# Substitutions in a minibinder against a DUF4440 protein

The target is a DUF4440 domain-containing protein from Halobacteria.

Target sequence: MATQTESNTELVRQYLAAFNDRDREALSELLAEDVVEHGIHDELHGVDELLEKLESHFEPFPDYSGTTETMVTEGDLVAVRYTVGGTHTGAYRDVEPTGHVAEWTGMAMYRIEDGEIAEVWLEEDRLELLEQLEVVDPPAHLRI

Starting binder sequence: MELNLKDVKTKADLKLLRFYYFLYLAGKGKIKLSKEARYKLFNSLKEKYGDPSPEYLKKIEEVVDS

Structure prediction before any mutation:
């Protein structure tokens, strides 16, 4: 019998694997119908909004995928530090394809309720992405 | 205590500033990892990006310890 901590960790692992497999059905089944994602600037509500944002990376980065660097589970919370990346071959917002391989990082925390992801807090290093695409320069004191 | 982008001197400092904002974002939703869990994430960042600047580290540890 798996502990609740082991079950919550495995659920998030399954979610992240489904993301890499582009398995929308699996992703949808692991998310609560009324899931909420909190970002610094925005809030997303419901499965369709979360998946639309997630899938928005596939056109600009057809090989978009992620790797878990660290995962910490505590009760109904699973926190993840991750790296994502891809090759920039489609338009990304108003940035024309650059052909660069980009790799950037983020952190997410998932709150699990009734075997589903009910809340997500996401902080992703978008500046790092833009630097990798060479459309902005890092501040001079951070170039190392 | 106040953390600003202009106080960031290295990439390690920048990653820790973003970690601080991640914890802050979660805290607005009244969700707070234990101190032990916060240090586990913090240490994984230091392993990847190296030690942050000493003065910056002091500022961040104050938040992680809270």

All structures and binding effects described here are computed predictions, not measurements.

## Candidate 1: L14V+S34D

Binder L14, in helix 1, rests against target L142, while binder S34, in a loop, hydrogen-bonds to target E74 through both backbone and side chain. With L14V+S34D, predicted affinity decreases relative to the starting design, which remains the running best. No reliable pose emerges. Aspartate may repel E74, but the shorter valine could also contribute.

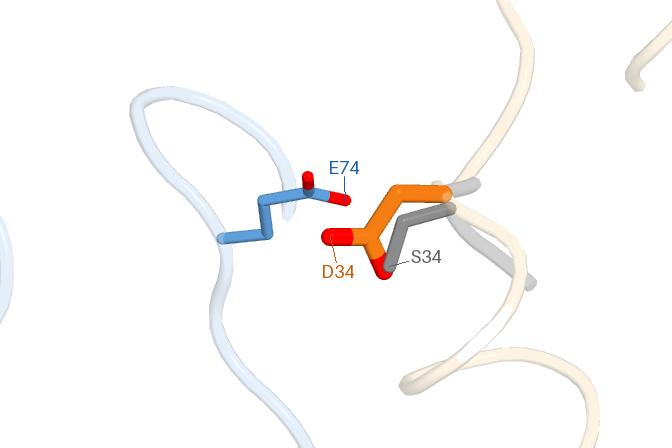
S34D beside target E74, with the old side chain gray, the new one orange and target residues blue. In every panel, a dashed line is a polar contact in that particular model; the discussion ignores those that don't recur across predictions.

## Candidate 2: L14R

Here only binder L14, the neighbor of target L142, changes. Under L14R, predicted affinity moves upward, making this the running best. The arginine forms salt bridges with target D125 and E131 and lies against L127. A long, positive side chain probably suits this acidic patch better than leucine does.

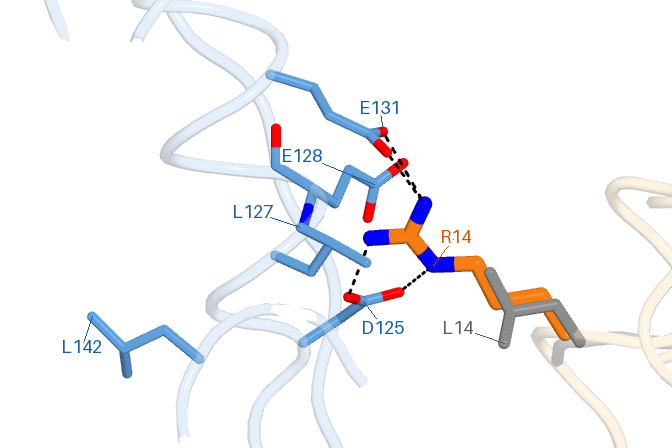
L14R among target D125, L127, E128, E131 and L142.

## Candidate 3: L5W+L41K

Binder loop residue L5 touches target I144, and binder L41, in helix 2, touches target V72. When L5W+L41K is introduced into the running best, predicted binding is greatly weakened, and the pair is dropped. The complex cannot be modelled with confidence. Placing a charge against nonpolar V72 is a plausible cost, as is the bulk of tryptophan.

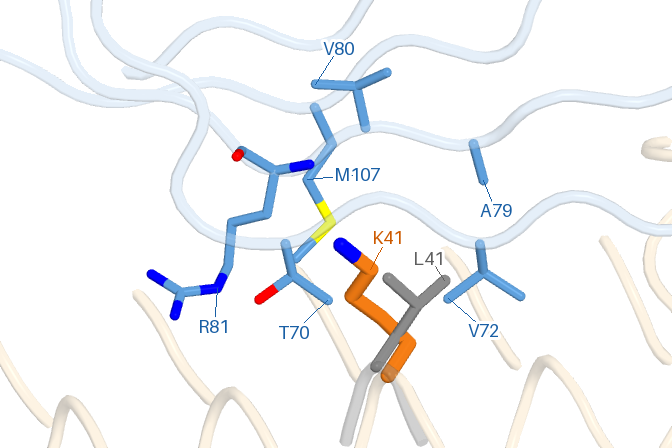
L41K overlaid on the earlier design's pose, near target T70, V72, A79 and R81.

## Candidate 4: Y21I+K48R

Binder Y21, in helix 1, contacts target I40. Binder K48, in helix 2, pairs with target E69 but also sits near positive R81. If Y21I+K48R is made, binding is expected to be far poorer, so the running best stands. Without a dependable pose, contacts cannot explain why. Either losing the aromatic ring or bringing a larger cation near R81 might be responsible.

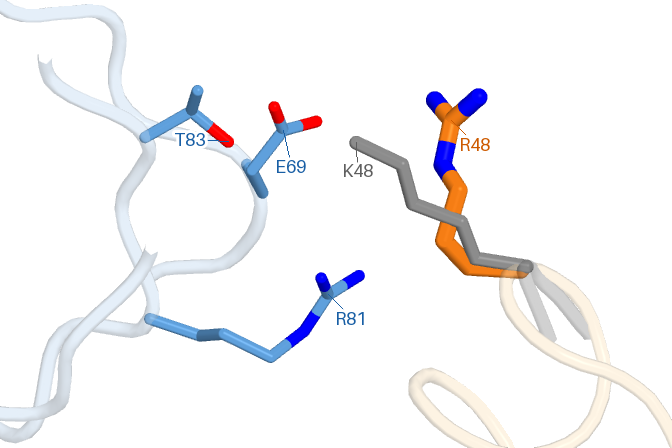
K48R overlaid on the earlier design's pose, with target E69, R81 and T83.

## Candidate 5: R18Y+I31V

Binder R18, in helix 1, forms salt bridges with target E123 and D125, and binder loop residue I31 nestles against target L77, M109 and W121. The computed verdict on R18Y+I31V is beneficial, and both substitutions carry forward.

Y18 lies along target E123, E124 and D125, V31 keeps the same hydrophobic partners, and binder Y21 gains contact with E123. The ring's packing may make up for the lost salt bridges, which often contribute little when exposed to water. Neither substitution is tested alone.

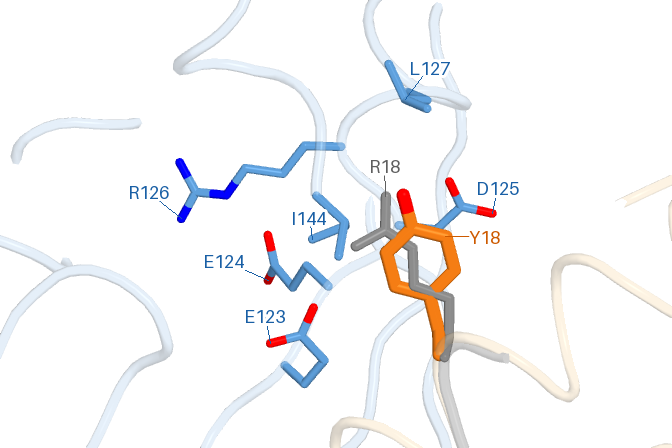
R18Y alongside target E123, E124, D125, R126 and L127.

## Candidate 6: R14E+L33K

Binder R14 pairs with target D125 and E131, while binder loop residue L33 covers target L77, A79 and M109. With R14E+L33K, predicted affinity falls far below that of the running best, and neither substitution is kept. No trustworthy pose results. Both look unfavorable chemically: one points an acid at acids, and the other puts a charge on a hydrophobic patch.

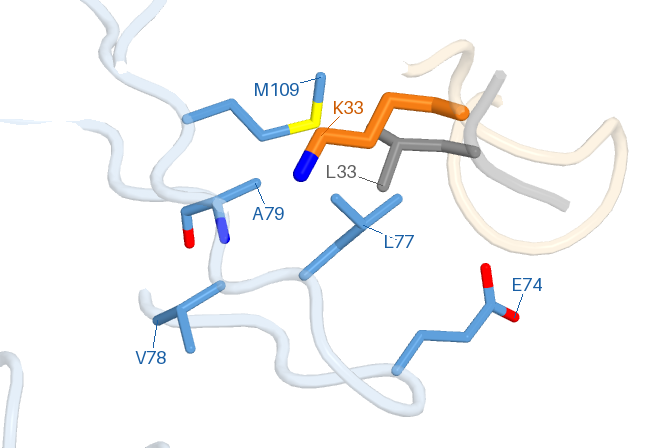
L33K overlaid on the earlier design's pose, near target E74, L77, A79 and M109.

## Candidate 7: L45E

Binder L45, in helix 2, leans on target R81 and M107. Under L45E, modelled affinity moves downward, so leucine stays. Glutamate keeps both contacts and even adds a salt bridge to R81, while binder L33 loses touch with target A79. The ion pair probably fails to repay the cost of stripping water from a carboxylate.

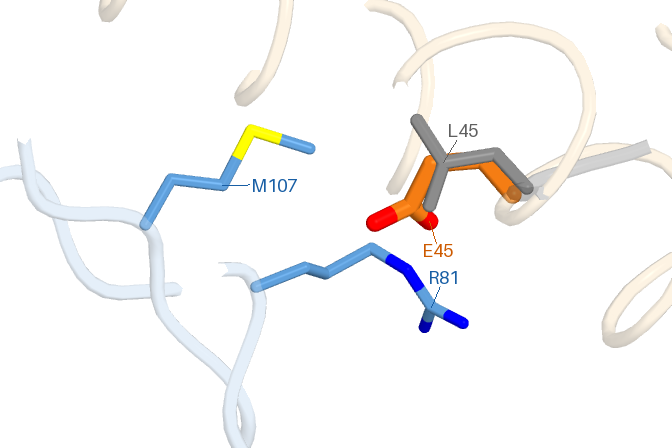
L45E next to target R81 and M107.

## Candidate 8: F19V+L41F

Binder F19, in helix 1, sits against target M107, and binder L41 against target V72. When F19V+L41F is introduced, predicted binding is much weaker, and the running best is unchanged.

V19 still reaches M107, and F41 spreads across target T70, V72, A79, V80 and R81. Binder A37 and K48 also gain contacts, but binder L25 loses target H38, G39 and W121. Shrinking one helix's side chain while enlarging the other's may tilt the binder, so that local gains cost contacts farther away.

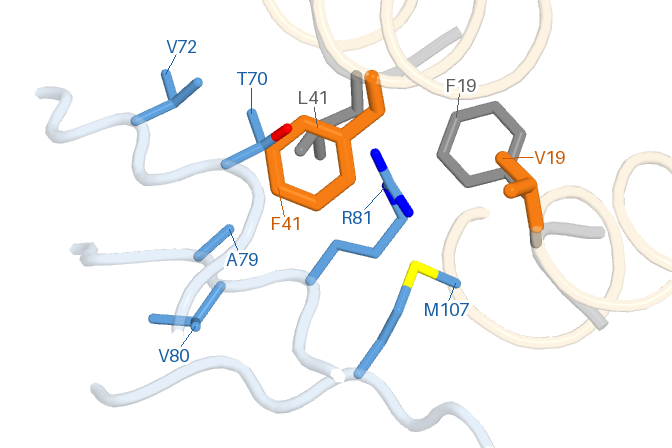
F19V+L41F with target T70, V72, A79, V80, R81 and M107.

## Candidate 9: L25K+A26I

In helix 1, binder L25 contacts target H38, G39 and W121, while binder A26 only grazes target M109 and W121. If L25K+A26I is made, binding is expected to be better, and this becomes the running best.

K25 stays against W121, hydrogen-bonds to the backbone of target G39 and L122, and forms a salt bridge with E123. I26 settles onto M109 and W121, and binder Y18 gains a hydrogen bond to target D125. Both substitutions plausibly help, with lysine finding polar partners for its tip and isoleucine filling space that alanine leaves open.

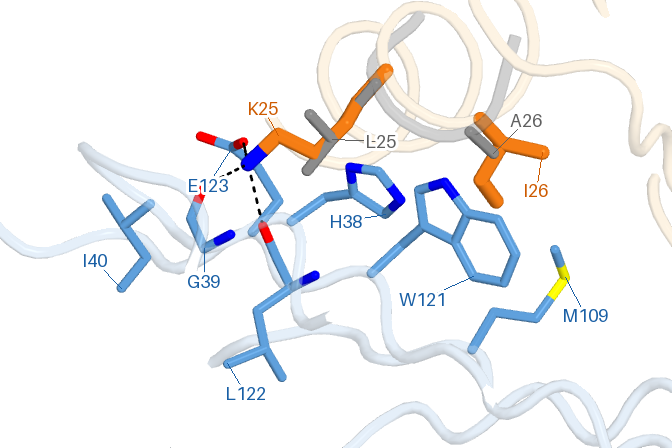
L25K+A26I with target H38, G39, M109, W121, L122 and E123.

## Candidate 10: L5E+R14L

Binder L5 now just brushes target L127, and binder R14 bridges target D125 and E131. The predicted effect of L5E+R14L is detrimental, so the pair is discarded. E5 has no lasting target contact, L14 only skims target D125, L127 and L142, and binder Y18 loses its hydrogen bond. The missing salt bridges are the likely cause, consistent with candidate 2, though E5 may contribute.

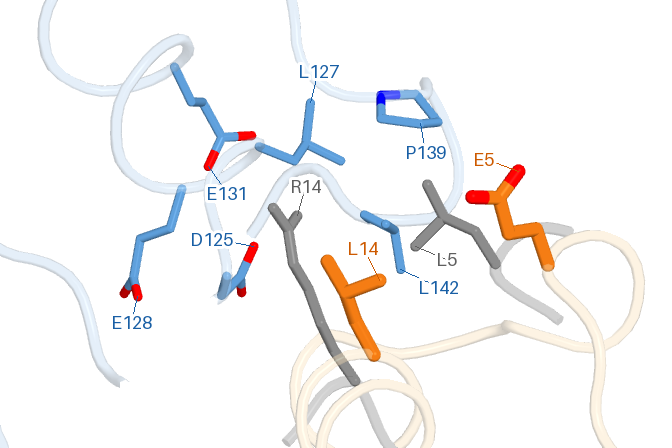
L5E+R14L near target D125, L127, E128, E131 and L142.

## Candidate 11: G29S+L45I

Binder G29, in helix 1, has no stable target contact, while binder L45 touches target R81 and M107. With G29S+L45I, predicted affinity increases relative to the running best, and both are retained. S29 touches and hydrogen-bonds to target W121, while I45 keeps R81 but gives up M107. The new hydrogen bond is an appealing explanation, although the two effects cannot be separated.

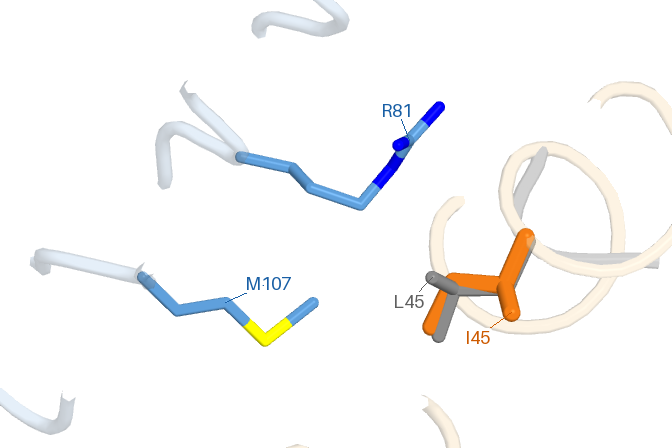
L45I beside target R81 and M107.

## Candidate 12: Y56M+K58A

Binder Y56 and K58 lie in helix 3, and neither engages the target consistently. Under Y56M+K58A, predicted affinity hardly moves, and the running best stays. Binder R14 picks up contact with target L127, but the new residues themselves remain off the interface, which probably explains the result.

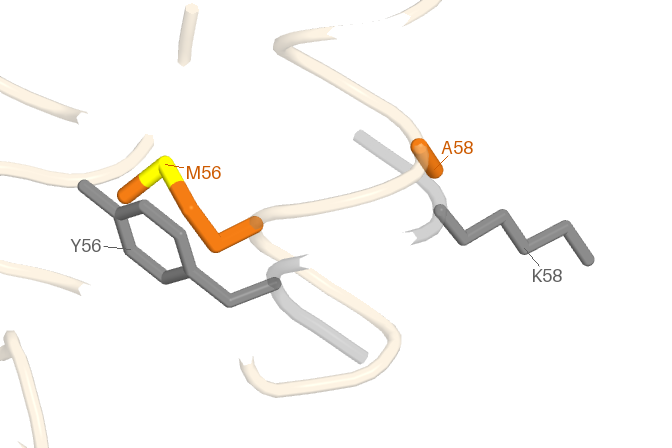
Y56M+K58A, with no target residue close enough to draw.

## Candidate 13: A12G+Y56M

Binder A12, in helix 1, lacks a steady target partner, as does Y56. When A12G+Y56M is introduced, modelled binding is left essentially unchanged, and the pair is not adopted. Neither replacement gains a contact. Glycine can destabilize a helix, but no such penalty is evident in this prediction.

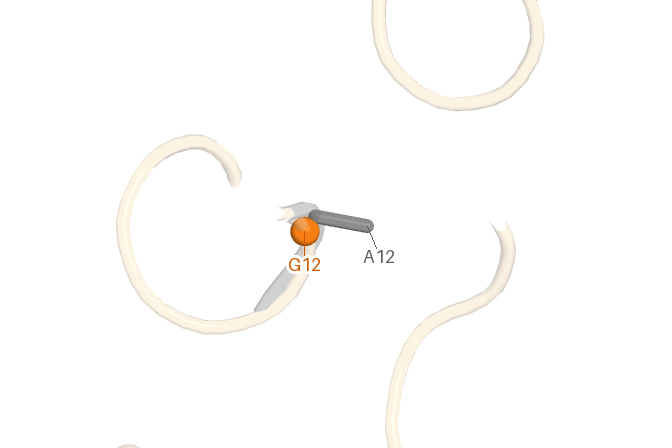
A12G, with no target residue within drawing range.

## Candidate 14: K25Y+I45E

Binder K25 touches target H38, bonds to the backbone of G39 and L122, and pairs with E123. Binder I45 rests on target R81. If K25Y+I45E is made, binding is predicted to be much poorer, so both are dropped.

Y25 loses the polar network and only lightly meets target G39 and W121. E45 again contacts target M107 and forms a salt bridge with R81. Glutamate is already unfavorable here in candidate 7, and losing the lysine's partners probably adds to the damage.

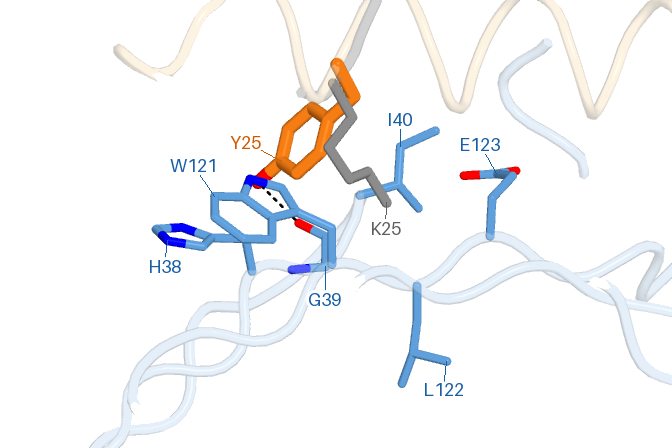
K25Y among target H38, G39, W121, L122 and E123.

## Candidate 15: K48E+G50P

Binder K48 sits near oppositely charged target E69 and R81, while binder loop residue G50 has no persistent contact. The computed verdict on K48E+G50P is inconsequential, and the running best holds.

E48 pairs with R81 and now lies close to E69, apparently trading one attraction and repulsion for another. P50 stays off the target. Elsewhere, binder L5 gains packing and K11 pairs with target E128, while binder Y18 loses its hydrogen bond.

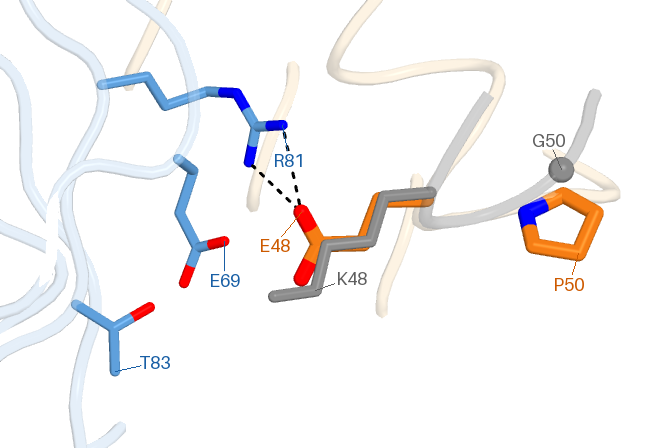
K48E+G50P with target E69, R81 and T83.

## Candidate 16: I45K

Binder I45 lies against target R81. With I45K, predicted affinity drops sharply relative to the running best, so isoleucine stays. Lysine finds no stable partner, binder S44 loses target T70, and binder Y18 loses its bond to target D125, despite some added packing elsewhere. Repulsion from R81 probably disturbs this part of helix 2.

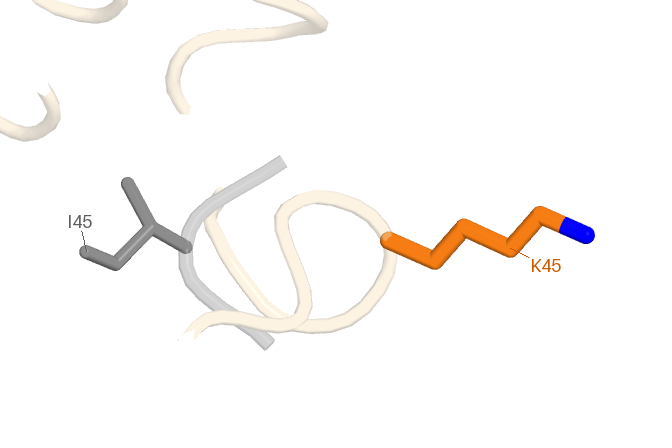
I45K with the old binder overlaid on the new pose and no target residue near enough to draw.

## What the predictions favor for this target

The overall best is candidate 11, which carries L14R+R18Y+L25K+A26I+G29S+I31V+L45I and is predicted to bind far better than the start, with a confidently modelled interface.

Final binder sequence: MELNLKDVKTKADRKLLYFYYFLYKIGKSKVKLSKEARYKLFNSIKEKYGDPSPEYLKKIEEVVDS

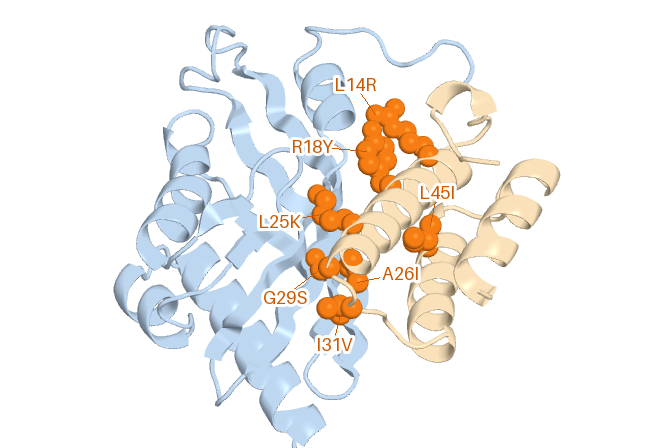
The final complex, with the target pale blue, the binder pale orange and side chains that differ from the start as orange spheres.

The predictions favor positive side chains on helix 1 facing the target's acids: binder R14 toward D125 and E131, K15 toward D125 and E128, and K25 toward E123 and the nearby backbone. Of these, only R14 is supported by a single substitution. Not every acid needs a cation, since tyrosine serves at binder position 18.

The target's L77, M107, M109 and W121 call for hydrophobic cover, supplied by binder F19, F22, I26, V31 and L33, with small, polar S29 bonding to W121. Farther along, the favored binder keeps S34 at target E74, L41 on target V72, S44 at target T70 and R81, and an aliphatic residue at position 45.

The clearest thing to avoid is a charge of either sign at binder position 45, even one that makes a salt bridge. Paired substitutions also caution, less directly, against acids at 14 or 34, lysine at 33 or 41, aromatic rings at 25 or 41, and smaller side chains at 19 or 21. Reversing the charge at 48 or altering positions 12, 50, 56 and 58 brings no predicted gain in the combinations tried.